Q: The target is an addiction module protein from Micrococcaceae: MNSSKLNHYLNDPRGPEEVLPILTAEDLANLLDALYRNLDTPEPEFGAQAWYEMAVEESCRRSAASPDGAAHGVA

The starting binder is a nanobody: EVQLVESGGGVVQPGGSLRLSCAASGFLLFVVRLYWYRQAAGIERELIASITLSGSTDYVDSVKGRFTISRDNSENTMYLQMNSLRAEDTGLYYCAADRFRLRGKIVYWGQGTLVTVSS

Co-folded model of the target and the binder:
Amino acid sequence: MNSSKLNHYLNDPRGPEEVLPILTAEDLANLLDALYRNLDTPEPEFGAQAWYEMAVEESCRRSAASPDGAAHGVA
Amino acid sequence: EVQLVESGGGVVQPGGSLRLSCAASGFLLFVVRLYWYRQAAGIERELIASITLSGSTDYVDSVKGRFTISRDNSENTMYLQMNSLRAEDTGLYYCAADRFRLRGKIVYWGQGTLVTVSS
Repeated sequence: MNSSKLNHYLNDPRGPEEVLPILTAEDLANLLDALYRNLDTPEPEFGAQAWYEMAVEESCRRSAASPDGAAHGVA
Repeated sequence: EVQLVESGGGVVQPGGSLRLSCAASGFLLFVVRLYWYRQAAGIERELIASITLSGSTDYVDSVKGRFTISRDNSENTMYLQMNSLRAEDTGLYYCAADRFRLRGKIVYWGQGTLVTVSS
């Protein structure tokens, strides 16, 4: 995920609480990695830390809700 | 308490295979960036393989095609499959993980598992 795509998330007027629960497992994983890379720079984008923390929580929520390896996406 | 515990090291002949495991407790592996490092005697610890939060992998040239990093979210365990082992692969193998917190990047290290490749 490039920085242009990351900025689309960061500027989404719905915010992370509305966006994160509806992402596919693949999109959530890609977003998490893009946020990690952005935070690992000298000047992270505004809001990147909050999105990262909430994306981690969403990933953990999905893991806790997934019964015993059913055939659904995972984070 | 966060822990990483390596296992699977041992003595193997050249050309042999080993599979190393890194079991995590206190956090989920898929929310961190994951690494394998190795350290031969008298040399600084060397990054050899990594896997990103999205699952993309990277390797140093000396292990490409021979080593495979992977993770199993259901077992909260990362693996390093090592094939075609050579004498120069001998060393202590460490797993590591990092993530961001409010105070910046936090890194967790395992204690290491020994791999000896000898005739």

How does it sit?

A: It lies against a mostly helical surface, with all three CDR loops reaching target Tyr36. Numbering is sequential along each chain, not by an antibody scheme. All structures and outcomes here are computed predictions, not measurements.

Q: The first trial is p.Phe30Asn in CDR1, where the phenylalanine rests on target Ser59. Is that a gain-of-affinity swap?

A: Yes, predicted affinity improves, and this becomes the parent, the design that further swaps build on. The asparagine hydrogen-bonds to target Ser63, though simply shedding the bulky ring may be what helps.

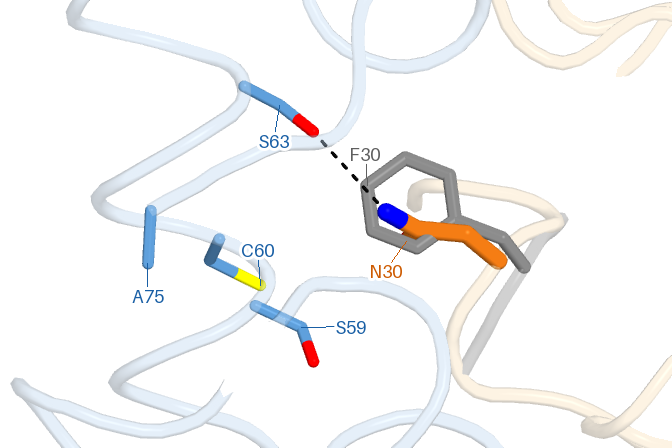
Swap p.Phe30Asn, old side chain gray and new orange, with target Ser59 and Ser63 in blue. Throughout, dashed lines are the polar contacts of just the one model drawn; the text follows the consensus of the predictions, so the two can differ.

Q: CDR1's Arg33 salt-bridges target Asp33 and lies against Tyr36, near the like-charged Arg37. Does p.Arg33Asn bind more tightly than the parent?

A: No, predicted binding is far weaker. No reliable pose emerges, but asparagine may be too short to cover target Tyr36.

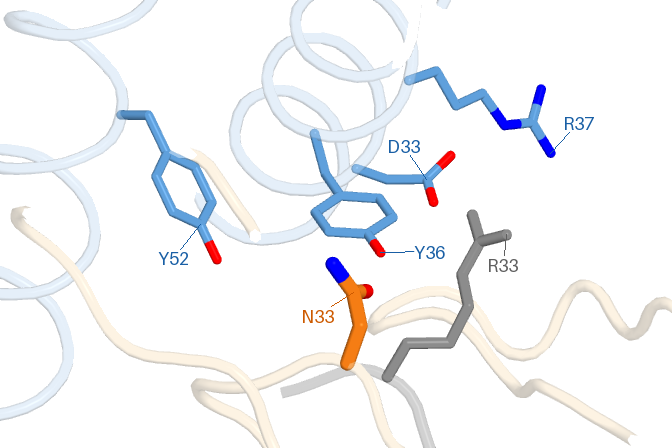
Swap p.Arg33Asn, with target Asp33, Tyr36 and Arg37.

Q: CDR1's Tyr35 hydrogen-bonds to target Tyr36. Is p.Tyr35Phe going to bind worse?

A: Yes, far worse in the prediction, with no dependable placement. Only a hydroxyl is removed, so its hydrogen bond probably matters.

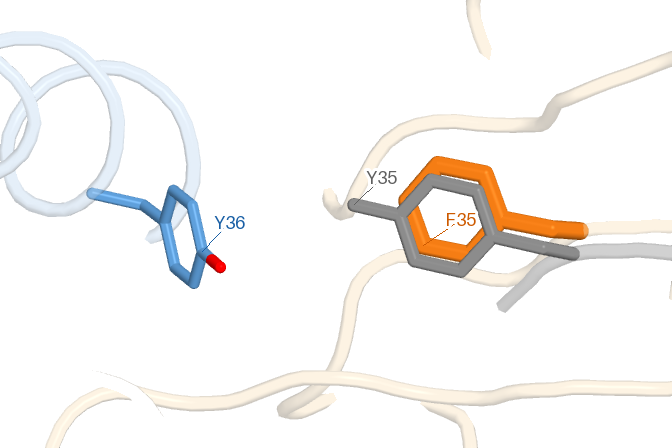
Swap p.Tyr35Phe, with target Tyr36.

Q: CDR1's Leu28 touches target Cys60, while CDR3's Phe100 nestles among target Tyr36, Leu39, Asp40 and Tyr52. Does p.Leu28Lys/p.Phe100Lys lose or gain affinity?

A: It is predicted to lose heavily, and its pose is uncertain. Burying charge at hydrophobic contacts is probably costly, but this trial cannot apportion the blame.

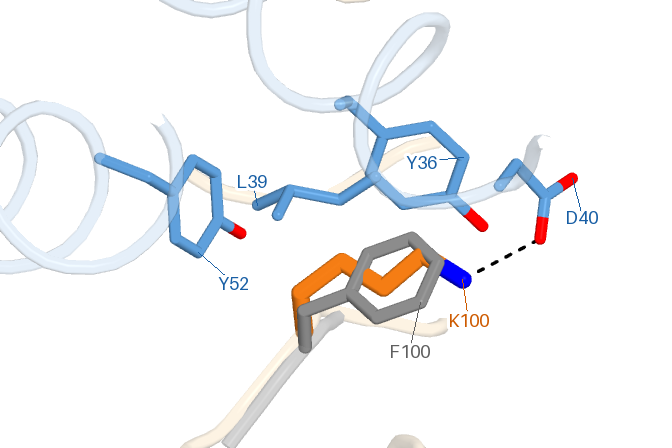
Swap p.Phe100Lys, with target Tyr36, Leu39, Asp40 and Tyr52.

Q: Back at binder Arg33, which contacts target Asp33 and Tyr36, is p.Arg33Met an upgrade?

A: No, more of a predicted sidegrade, so the parent stays. Methionine loses the salt bridge but still covers Tyr36, and binder Ser54 gains a hydrogen bond to target Asp33. Reach seems to matter more than charge.

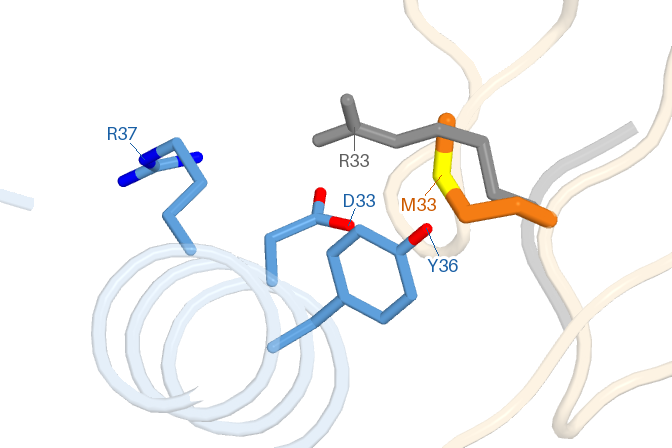
Swap p.Arg33Met, with target Asp33, Tyr36 and Arg37.

Q: Binder Phe100 has its ring beside target Leu39 and Asp40. Does p.Phe100Tyr raise affinity?

A: No, predicted affinity is about unchanged. Tyrosine keeps the packing and adds hydrogen bonds to Asp40 and the Leu39 backbone, which may only repay the cost of taking its hydroxyl out of water.

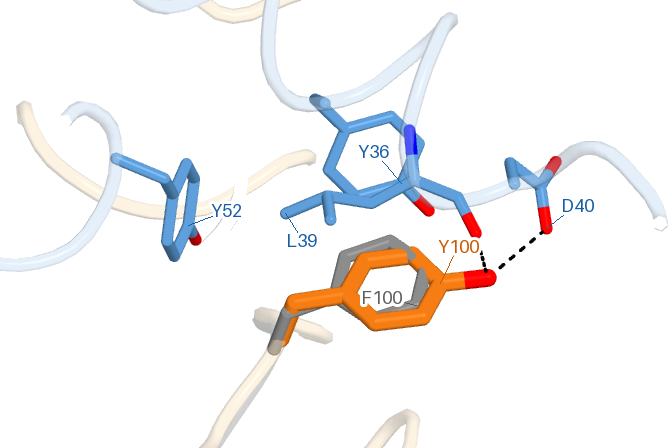
Swap p.Phe100Tyr, with target Leu39 and Asp40.

Q: With that same ring replaced, does p.Phe100Asp bind more tightly than the parent?

A: No, modelled binding is far weaker, without a trustworthy pose. Aspartate probably forfeits the aromatic packing while bringing negative charge toward target Asp40.

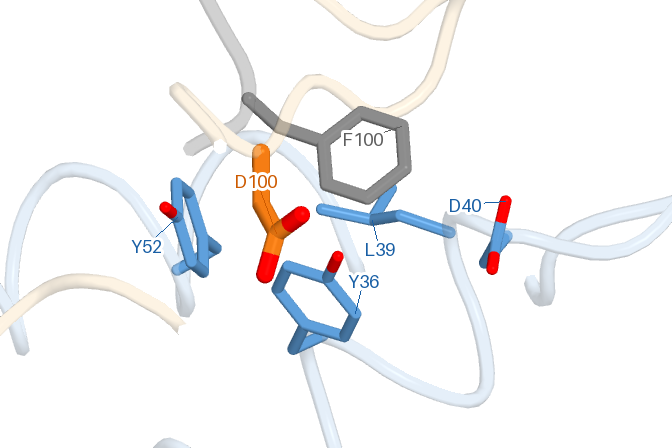
Swap p.Phe100Asp laid onto the parent's pose, with target Tyr36, Leu39, Asp40 and Tyr52.

Q: Binder Asn30 hydrogen-bonds to target Ser63. Is p.Asn30Leu going to bind worse?

A: No, about equally, by prediction. Leucine leans on target Ser59 instead, suggesting that the earlier gain owes more to losing phenylalanine than to the hydrogen bond. Asparagine stays.

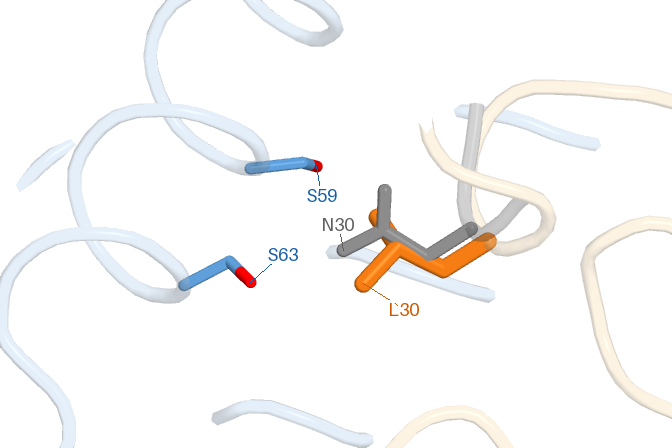
Swap p.Asn30Leu, with target Ser59 and Ser63.

Q: CDR2's Leu53 touches target Leu32, Asp33 and Tyr36, whereas CDR3's Gly104 has no lasting contact. Does p.Leu53Ile/p.Gly104Arg lose or gain affinity?

A: It gains a great deal of predicted affinity, and both swaps enter the parent. Ile53 leaves Tyr36, and target Asp33 now takes hydrogen bonds from binder Thr52 and the backbones of Ile53 and Ser54. That serine also meets target Ala29. Arg104 finds no stable partner, so a better-seated CDR2 is plausible, but neither swap is tested alone.

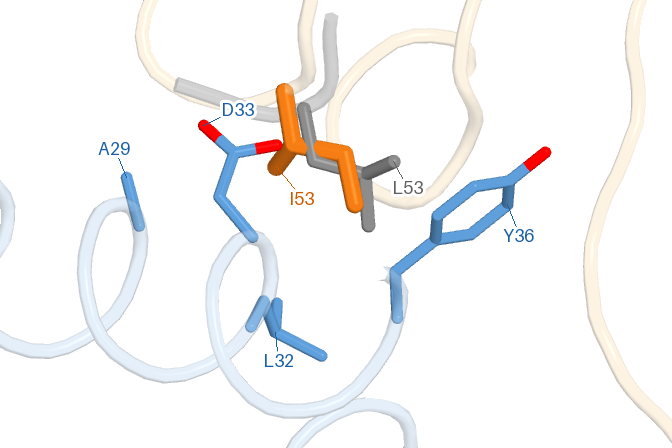
Swap p.Leu53Ile, with target Ala29, Leu32, Asp33 and Tyr36.

Q: CDR1's Val31 sits against target Val56. Is p.Val31Trp an upgrade?

A: No, a predicted downgrade. Tryptophan spreads onto target Ser59 and Cys60 as well, but binder Arg103 loses touch with target Gln49. The extra bulk may shift the fit elsewhere.

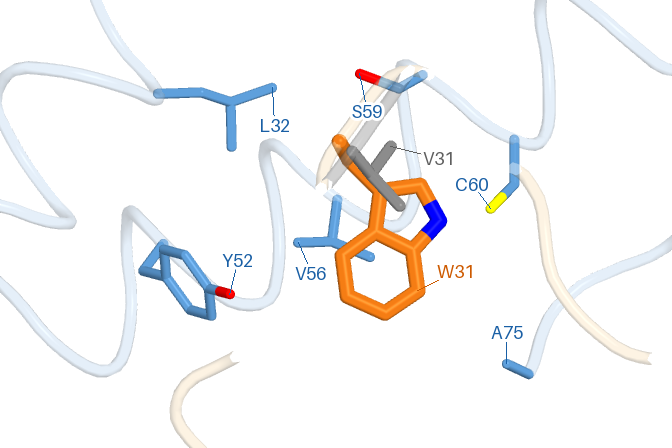
Swap p.Val31Trp, with target Val56, Ser59 and Cys60.

Q: Binder Ile53 contacts target Leu32 and Asp33. Is p.Ile53His a gain-of-affinity swap?

A: No, computed affinity holds about level. Histidine touches target Ala29, Leu32 and Tyr36, keeps the backbone bond to Asp33 and adds a side-chain bond to it. Binder Arg99 reaches target Val56, while binder Arg33 loses both its salt bridge and its closeness to target Arg37. These changes may cancel.

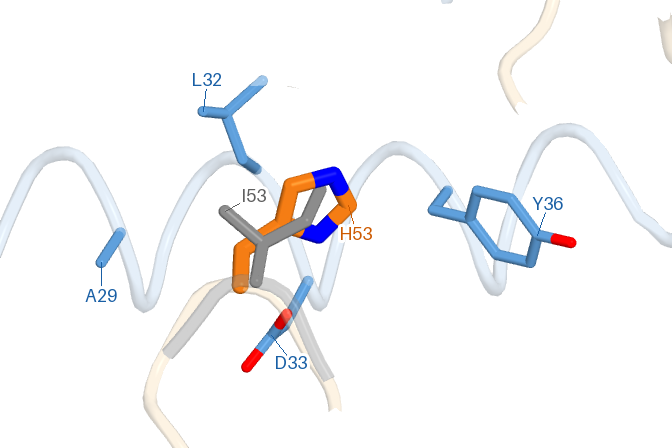
Swap p.Ile53His, with target Ala29, Leu32, Asp33 and Tyr36.

Q: CDR3's Arg103 lies against target Gln49. Does p.Arg103Gly bind more tightly than the parent?

A: Yes, it is predicted to, and it becomes the parent. The backbones of binder Gly103 and Leu102 hydrogen-bond to target Gln49 and Glu53 respectively, and binder Ser54 bonds to target Asn30. Glycine's flexibility may let the loop settle closer.

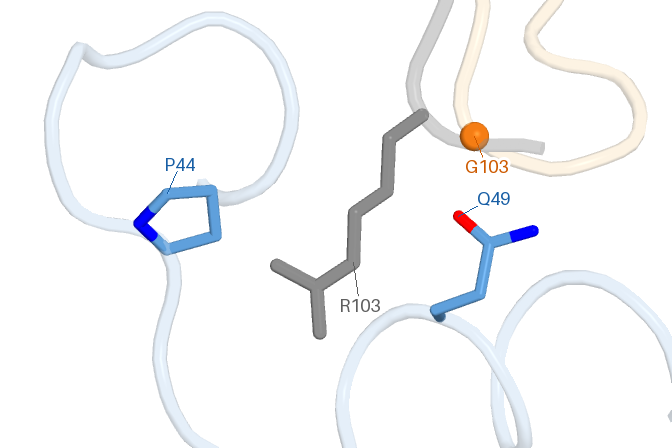
Swap p.Arg103Gly, with target Pro44 and Gln49.

Q: Given that bond from binder Leu102 to target Glu53, is p.Leu102His going to bind worse?

A: No, it is expected to bind about equally. The bond survives, presumably because it comes from the backbone, which histidine also supplies.

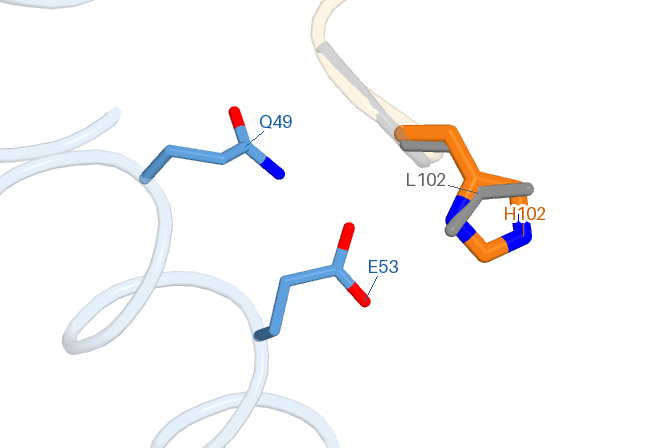
Swap p.Leu102His, with target Gln49 and Glu53.

Q: Binder Phe100 still fits among target Tyr36, Leu39, Asp40 and Tyr52. Does p.Phe100Val lose or gain affinity?

A: Predicted affinity falls sharply. Valine keeps a backbone bond to Tyr52 but packs against only Tyr36 and Leu39, and the binder's bonds to target Asn30 and Glu53 disappear. It is hydrophobic, yet apparently too small for the site.

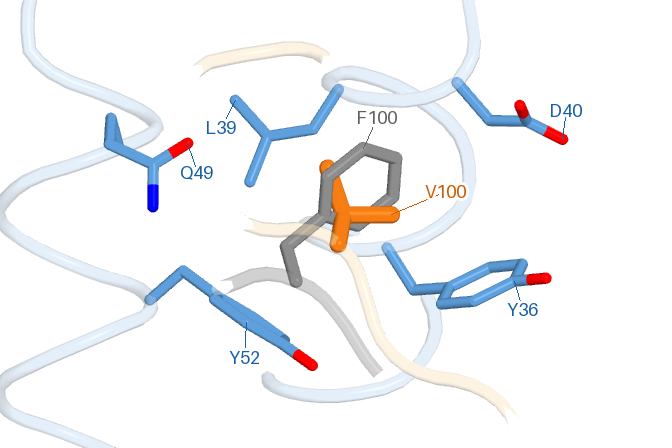
Swap p.Phe100Val, with target Tyr36, Leu39, Asp40 and Tyr52.

Q: CDR2's Ser54 touches target Ala29 and hydrogen-bonds to target Asn30 and Asp33. Is p.Ser54Lys an upgrade?

A: No, a modelled downgrade. Lysine touches Asp33 without those bonds and brings positive charge near target Arg37. Despite new packing elsewhere, binder Thr52 and Asn30 also lose their hydrogen bonds. This spot seems to suit a small polar residue.

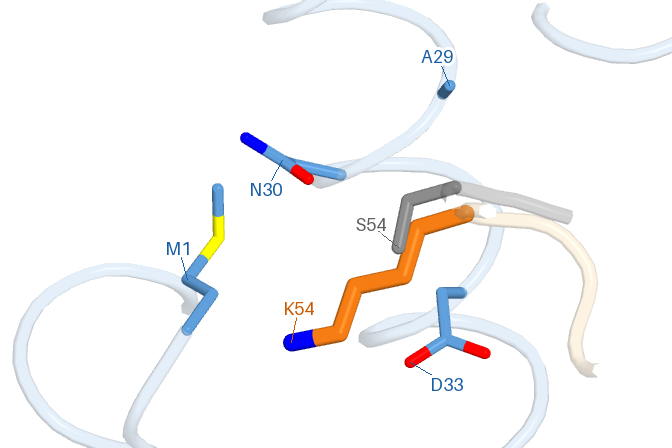
Swap p.Ser54Lys, with target Ala29, Asn30 and Asp33.

Q: CDR3's Arg101 only grazes target Glu53 and Ala75, and binder Leu102 has its backbone bond to Glu53. Does p.Arg101Tyr/p.Leu102Val raise affinity?

A: No, predicted affinity is much the same. Tyr101 makes no consistent contact, and Val102 just brushes target Gln49 and Glu53, so that backbone bond looks dispensable.

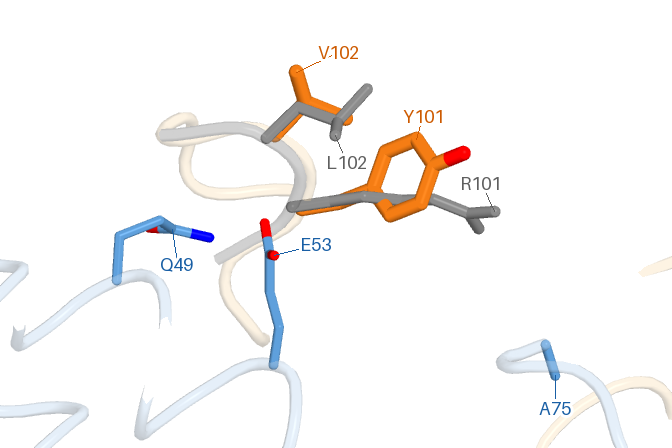
Swaps p.Arg101Tyr/p.Leu102Val, with target Gln49, Glu53 and Ala75.

Q: Binder Leu28 now rests on target Cys60 and His72. Does p.Leu28Met bind more tightly than the parent?

A: No, modelled binding is essentially unchanged. Methionine keeps Cys60 and trades His72 for target Ser63, probably an even exchange.

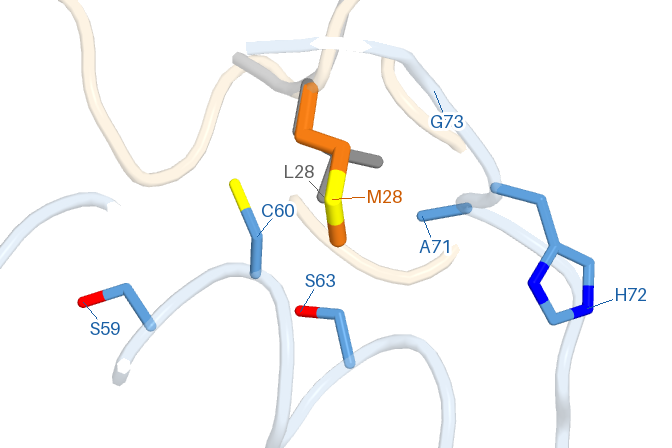
Swap p.Leu28Met, with target Cys60, Ser63 and His72.

Q: CDR3's Asp98 lies against target Tyr36 and hydrogen-bonds to it. Is p.Asp98Leu going to bind worse?

A: Yes, far worse by prediction. Leucine still touches Tyr36 but bonds only through its backbone. CDR1 picks up some contacts, while binder Asn30 and Thr52 lose their hydrogen bonds. The carboxylate may help hold the interface in register.

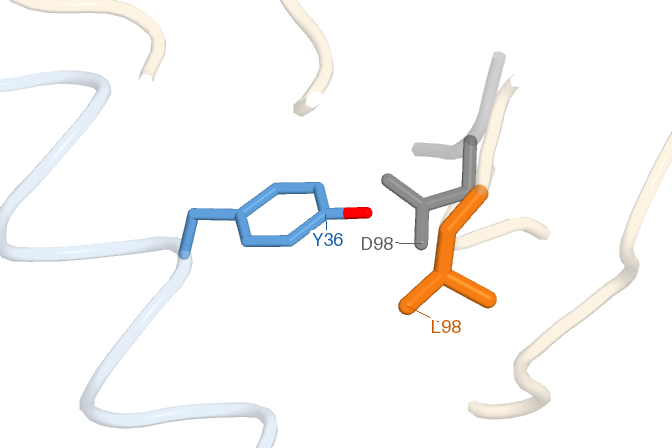
Swap p.Asp98Leu, with target Tyr36.

Q: With binder Leu28 on target Cys60 and His72, and binder Phe100 in its site beside target Asp40, does p.Leu28Pro/p.Phe100Tyr lose or gain affinity?

A: Neither, as predicted, so the parent stays. Proline meets target Cys60, Ser63 and Val74, tyrosine adds a bond to Asp40, and binder Asn30 bonds to the target's Ser59 backbone. Preserved packing seems to count for more than added bonds.

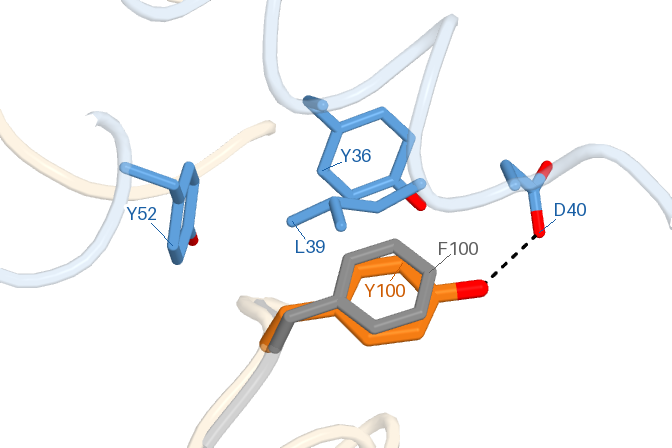
Swap p.Phe100Tyr, with target Tyr36, Leu39, Asp40 and Tyr52.

Q: Which design comes out best?

A: The one carrying p.Phe30Asn/p.Leu53Ile/p.Arg103Gly/p.Gly104Arg, which has a confidently modelled interface and is predicted to bind far better than the start: EVQLVESGGGVVQPGGSLRLSCAASGFLLNVVRLYWYRQAAGIERELIASITISGSTDYVDSVKGRFTISRDNSENTMYLQMNSLRAEDTGLYYCAADRFRLGRKIVYWGQGTLVTVSS

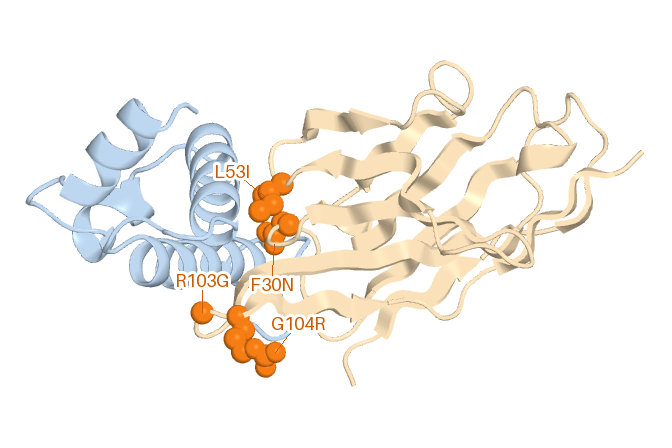
The final complex, target pale blue and binder pale orange, with side chains that differ from the start as orange spheres.

Q: What does this target want from a binder?

A: The predictions favor surrounding target Tyr36 with an aromatic ring at binder position 100, hydrogen-bonding side chains from Tyr35 and Asp98, and a long side chain, not necessarily charged, at 33. They also favor a CDR2 that grips target Asp33 through Thr52, Ser54 and its backbone, along with glycine at binder position 103 and something smaller than phenylalanine at 30.

Binder positions 28, 53, 101 and 102 tolerate some variety, and extra hydrogen bonds alone promise no gain. The predictions argue against small or charged residues at 100, nonpolar replacements at 35 or 98, tryptophan's bulk at 31, and lysine at 54, near the target's Arg37.